# A nanobody against a helix and strand of a glycosyltransferase

A leucine on a target helix, with an aspartate and an arginine nearby and a β-strand alongside, marks the site this nanobody is modelled to cover. The target is 4,4'-diaponeurosporenoate glycosyltransferase from Kocuria. All structures and binding effects here are computed, and only experiments could confirm them.

Target sequence: MIAAIIPAHDEAARVGHAVTSLHRQTRPPERILVMSDESTDATVDVALRAGAEVLLTVDNLHHRAGALNQALSTVRMEAGDLVLLLDPDTELPAGFLARALTALQDRNVGAVSARASAGGGAAALVRWCALEDVHRSFGRYCDEGPVTGHARLALDLEAVGWRLAAPLEAEQDVPMSDPVGALHRTLAQPVAA

Starting nanobody: QVQLQESGGGLVQAGGSLRLSCAASGRGISRYFIGWYRQAPGKEREFVATISYGGLTVYADSVKGRFTISRDNAKNTVYLQMNSLKPEDTAVYYCAALRYLVGGGGTPGPDYVDYWGQGTQVTVSS

In silico complex, binder last:
């Protein structure tokens, strides 16, 4: 099973496209959860209309990392399951999850991310058991300190003994009917908080 | 915390209409979905309808086309307009606040409800 988790704060303009790109995967996730952190715009309504589950944060003081920690503590996952962490402004090409699953066939690989022009991945497919190892070692899934996002997750996974696959090209399986849009999605990766 | 107060219940003939109101107050009320559940005698509470702060609605299949939920954000009040009432609609109707919804027509069970109102009786005579 793949569960996608999208932390969002005031992303009404973009979150619908992110959710729609998950529905269009050649191998769709079984669950799509938008974790809305105190949004005041139409983020929740857009996510619901796009067919996502929506959960609202409770007393979150730690921005994206806090929202992810609440979501990861709420989902019910089995050891063989996978979590896709997806930023709300990221549209994945249709073949991304299929390619990411191929990289995770190596049992020592705990995660694979999408390459982004800004140096960090906007999406990461992560083994649930690897996230549990991080939680067991550090008492939390995502670090809530000053270093956040996918780069901190990569450090945590390596610290508990998991390898990381080389990042996948975000645009490799997308037909080039919209090359400007594909480039814009790659370059517009948000930094959490 | 959220406080919910229902009003507008009563006795009505089958085929008739009734409008329920839920006055909501409390810190963070705009961060909840507000909705209605109902409990018929001898049955468990069941989902009826919800509305988001932005006006997105979800209905149970049993009430689609007959019930309409709406929200007045200036008054922090949620309304349930119930038309074409049937004896099977007889129940205590509860206003509810919750933080979880499913897109595509899924309905949340009562375990997802964070706050309940006191309930208002609706009785539909045949």

Residues are numbered sequentially along each chain, not by an antibody scheme. Of the nanobody's three binding loops, CDR2 lies against the target helix carrying Asp45, Leu48 and Arg49, while CDR3 runs along the strand from Glu53 to Leu56. Phe33 of CDR1 touches both helix and strand. Each trial makes one change to the parent, the best design so far.

## CDR3 on the strand, CDR2 beside the helix

Trial 1 changes tyrosine 100 to phenylalanine in CDR3, and the variant ranks about level with the parent. Removing the hydroxyl costs a hydrogen bond to target Glu53, but the ring still rests on that residue and also meets Leu55. The hydrogen bond appears dispensable, or is offset by the packing. A tie leaves the parent in place, so Tyr100 stays.

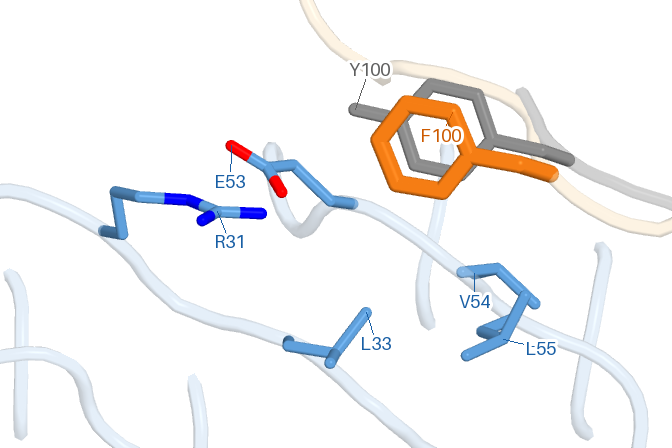
Tyrosine 100 (gray) to phenylalanine (orange), with target residues including Glu53, Val54 and Leu55 in blue. Here and below, any dashes link polar atoms that lie close in one sampled model; a bond that most other predictions lack is treated as absent in the text.

In trial 2, changing glycine 55 to lysine in CDR2 leaves predicted binding much the same. The glycine has no stable contact with the target, and the lysine only grazes target Asp45. Although their charges are opposite, no salt bridge forms, and the change is set aside.

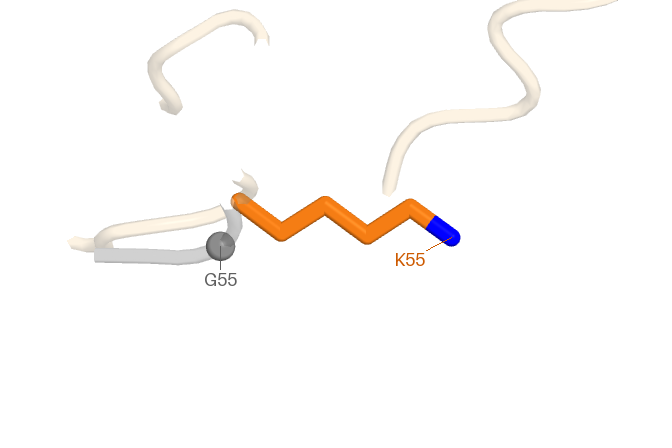
Glycine 55 to lysine, with no target residue near enough to be drawn.

Trial 3 changes the neighbouring glycine 54 to alanine, with no appreciable effect on rank. The glycine brushes target Asp45, and the alanine brushes both Asp41 and Asp45, while binder Val102 loses its packing against target Glu53. A methyl group probably gains little from such glancing contact with acidic residues. Gly54 remains.

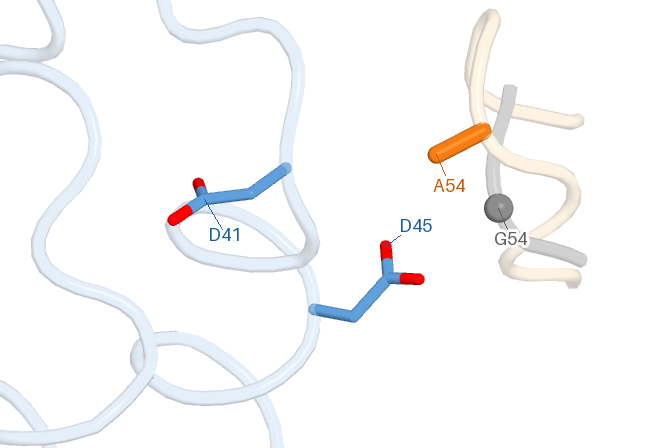
Glycine 54 to alanine, beside target Asp41 and Asp45.

## CDR1 and the glycine run of CDR3

Trial 4 changes the binder's arginine 31 to proline in CDR1 and is predicted to improve binding. The arginine's salt bridge to target Glu38 disappears, and the proline makes only faint contact with target Leu56. However, binder Phe33 gains packing against target Val54. Proline restricts the backbone and may settle the loop so that this ring fits better, whereas exposed salt bridges often contribute little. Pro31 is carried forward.

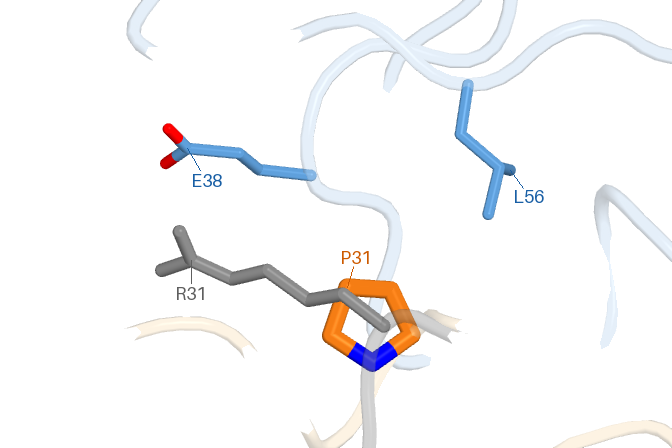
Binder arginine 31 to proline, with target Glu38 and Leu56.

With glycine 103 changed to histidine in trial 5, the design ranks about the same as the new parent. The glycine forms a main-chain hydrogen bond with target Ala52, in the loop before the strand. The histidine instead leans on target Leu48. One contact seems to compensate for the other, and Gly103 is retained.

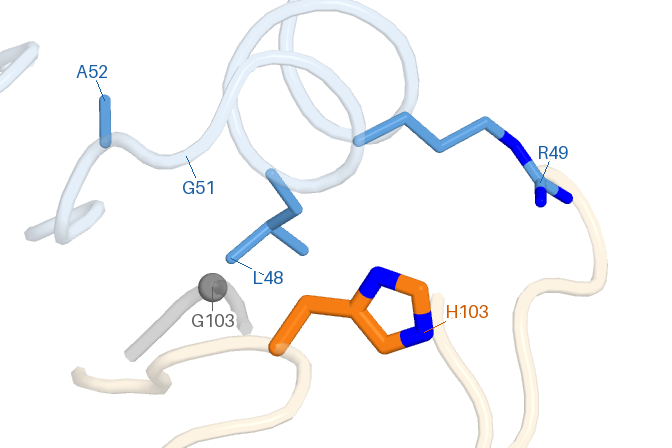
Glycine 103 to histidine, with target Leu48, Arg49, Gly51 and Ala52.

Trial 6 changes glycine 104 to methionine, and the modelled interaction gets weaker. A light touch on target Leu48 gives way to packing against target Gly51, which does not itself explain the decline. The loop may need glycine's flexibility here. The parent keeps Gly104.

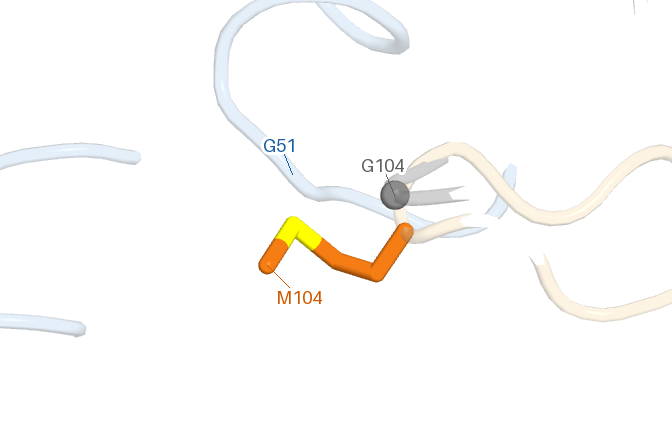
Glycine 104 to methionine, next to target Gly51.

## CDR2 on the helix face

Trial 7, serine 52 to arginine, ranks far lower. The small serine makes a hydrogen bond to target Asp45, whereas the arginine lies against Val44 without pairing with the aspartate. The disturbance spreads: binder Phe33 loses contact with target Leu48 and Val54, and binder Leu56 with target Arg49. The long side chain probably lacks room and pushes its neighbours off the surface. Ser52 stays.

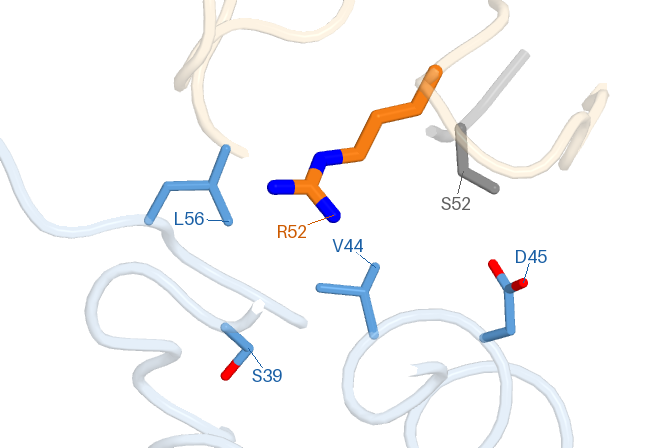
Serine 52 to arginine, among target Ser39, Val44, Asp45 and Leu56.

Changing the binder's leucine 56 to tyrosine in trial 8 makes the design more likely to bind, by the model. The leucine sits against target Asp45, Leu48 and Arg49. The tyrosine keeps the packing on Leu48 and Arg49 and makes a backbone hydrogen bond to Asp45. A broad aromatic ring plausibly suits the surface formed by a leucine and the hydrocarbon stretch of an arginine. Tyr56 joins Pro31 in the parent.

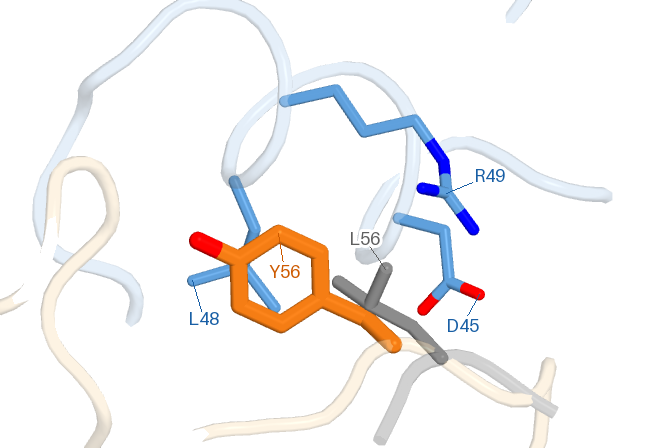
Binder leucine 56 to tyrosine, with target Asp45, Leu48 and Arg49.

## The strand pairing and the adjacent helix

Trial 9 changes tyrosine 100 to valine and is predicted to impair binding severely. In this parent, the tyrosine hydrogen bonds to target Glu53 and packs against Glu53 and Leu55. Valine scarcely reaches these residues or Val54 between them. Binder Phe33 also parts from target Leu48, and binder Val102 from target Glu53. Since phenylalanine is tolerated in trial 1, the ring's reach seems to matter more than its hydroxyl. Tyr100 is kept.

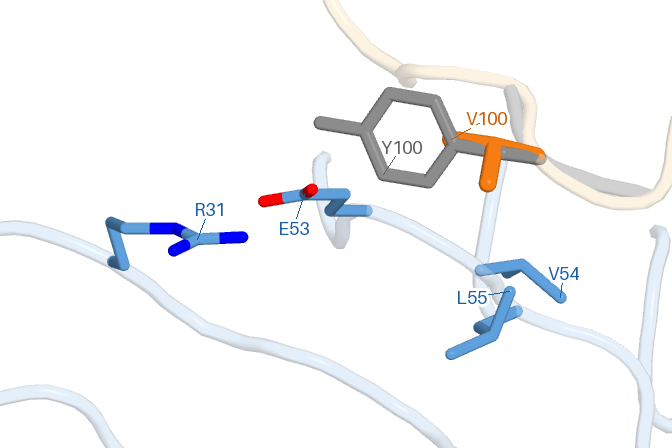
Tyrosine 100 to valine, with target Arg31, Glu53, Val54 and Leu55.

In trial 10, leucine 101 to phenylalanine ranks worse. Both residues pack against target Leu48 and share a main-chain hydrogen bond with target Val54, and binder Tyr56 even gains contact with target Asp45. The contacts do not account for the result, though the larger ring may be awkward to accommodate. The change is dropped.

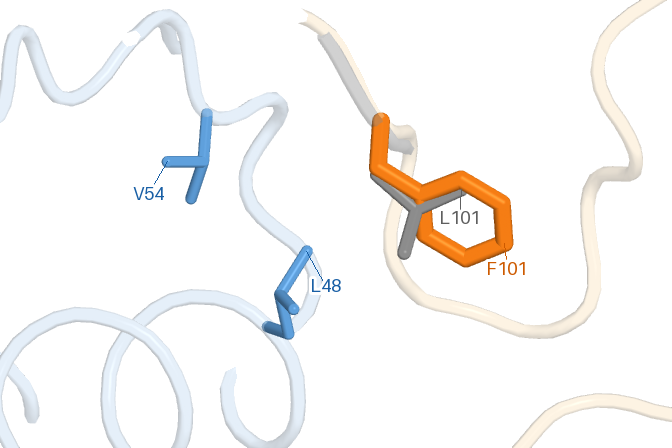
Leucine 101 to phenylalanine, near target Leu48 and Val54.

Trial 11 changes glycine 55 to serine, and the modelled interaction holds steady. In the current parent, Gly55 has a backbone hydrogen bond to target Asp45. Serine preserves it and adds a hydrogen bond to target Arg49. Surface hydrogen bonds compete with water, which may be why the addition brings no clear benefit. Gly55 remains.

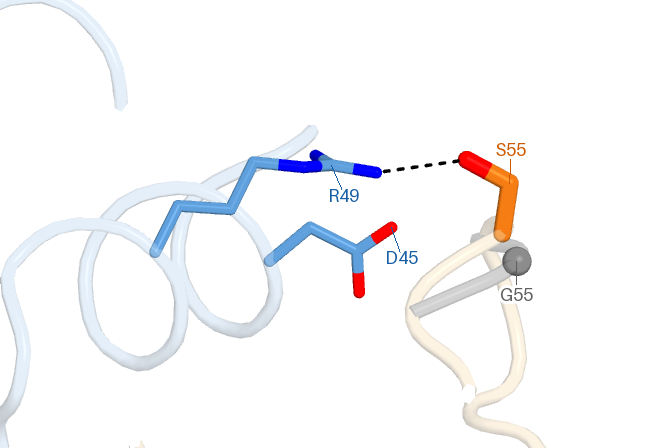
Glycine 55 to serine, with target Asp45 and Arg49.

When trial 12 changes tyrosine 56 to lysine, the modelled interaction gets much weaker. The lysine lies against target Asp45 but gives up the backbone hydrogen bond to it, along with the packing on Leu48 and Arg49. Binder Phe33 loses target Leu48 too. A thin, flexible, charged chain appears unable to cover the helix as the ring does, and Tyr56 stays.

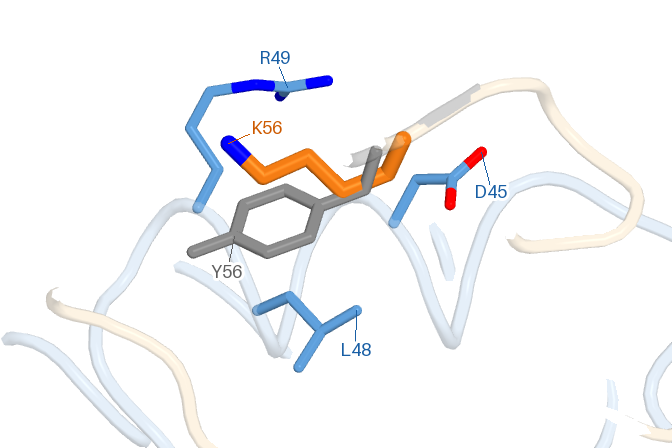
Tyrosine 56 to lysine, beside target Asp45, Leu48 and Arg49.

Trial 13 changes leucine 101 to glycine, and the design ranks higher. The main-chain hydrogen bond to target Val54 survives, but the side-chain contact with target Leu48 is gone. Binder Phe33 also loses its packing on target Leu56, and binder Val102 on target Glu53. Lost contacts alone cannot explain a gain. Taken with trial 10, however, the order is glycine, then leucine, then phenylalanine, suggesting that less bulk lets the backbone pair more comfortably with the strand. Gly101 enters the parent.

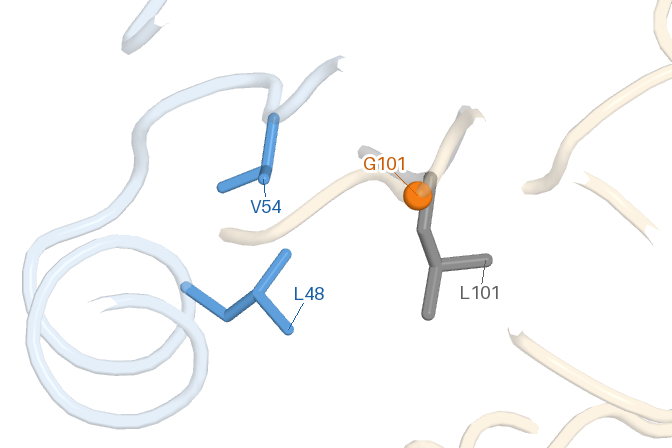
Leucine 101 to glycine, with target Leu48 and Val54.

Trial 14, tyrosine 56 to aspartate, leaves the design far less likely to bind, by the model. Packing on target Leu48 and Arg49 is replaced by contact with Asp45, bringing like charges together, and binder Phe33 loses target Val54. Repulsion probably contributes, but lysine also fares badly here, so loss of the ring's packing is the likelier common cause. The parent retains Tyr56.

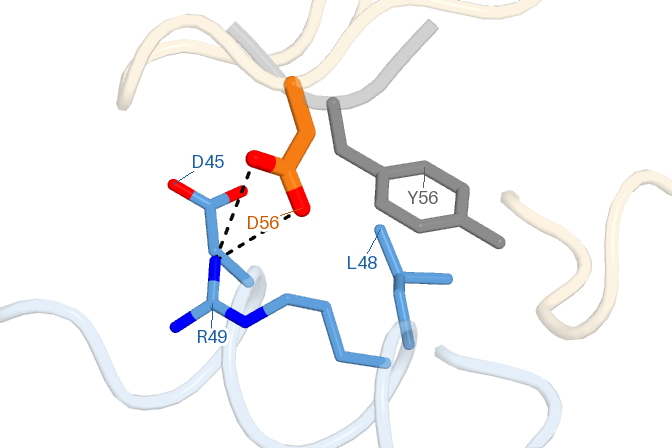
Tyrosine 56 to aspartate, with target Asp45, Leu48 and Arg49.

## Farther along CDR3

Trial 15 changes tyrosine 112 to aspartate, and the rank is essentially unchanged. Neither residue makes a lasting contact with the target, which probably explains why such a large shift in size and charge is tolerated. The change is not adopted.

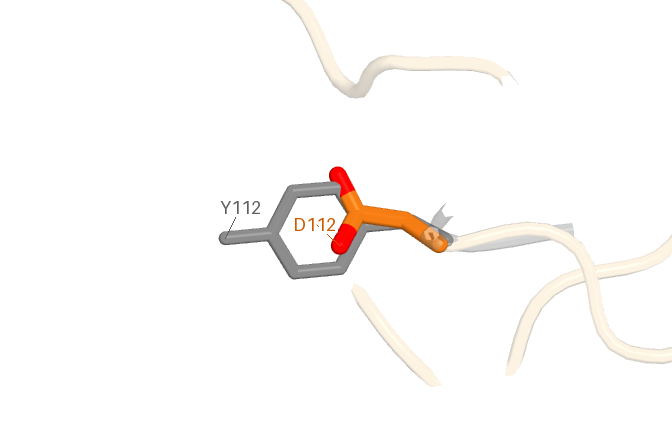
Tyrosine 112 to aspartate, with no target residue close enough to show.

## The interface as a whole

The best design combines arginine 31 to proline, leucine 56 to tyrosine and leucine 101 to glycine. It ranks far higher than the starting nanobody, and its interface is predicted with confidence.

Final nanobody: QVQLQESGGGLVQAGGSLRLSCAASGRGISPYFIGWYRQAPGKEREFVATISYGGYTVYADSVKGRFTISRDNAKNTVYLQMNSLKPEDTAVYYCAALRYGVGGGGTPGPDYVDYWGQGTQVTVSS

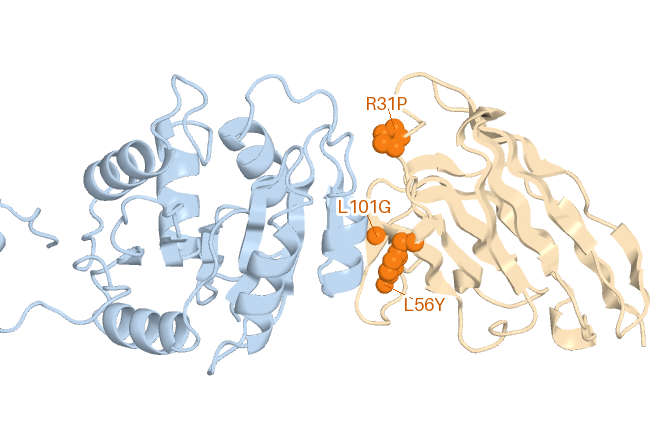
The final complex, with the target in pale blue, the binder in pale orange and the side chains that differ from the start as orange spheres.

Along the target strand and the loop before it, the predictions favor backbone pairing: binder Arg99, Gly101 and Gly103 form hydrogen bonds with target Leu56, Val54 and Ala52, respectively. Arg99 also packs along target Leu55, Leu56 and Val58. This stretch of the binder does best with an aromatic ring at position 100 and glycine at 101 and 104.

On the helix, the predictions favor a small hydrogen-bonding residue at binder position 52, facing target Asp45, and tyrosine at 56, covering target Leu48 and Arg49. Binder Phe33 spans the hydrophobic target residues Val44, Leu48 and Val54, perhaps helped by proline at 31. The changes to avoid, by the model, are added bulk at binder positions 52, 101 and 104, a charged residue at 56, and loss of the ring at 100.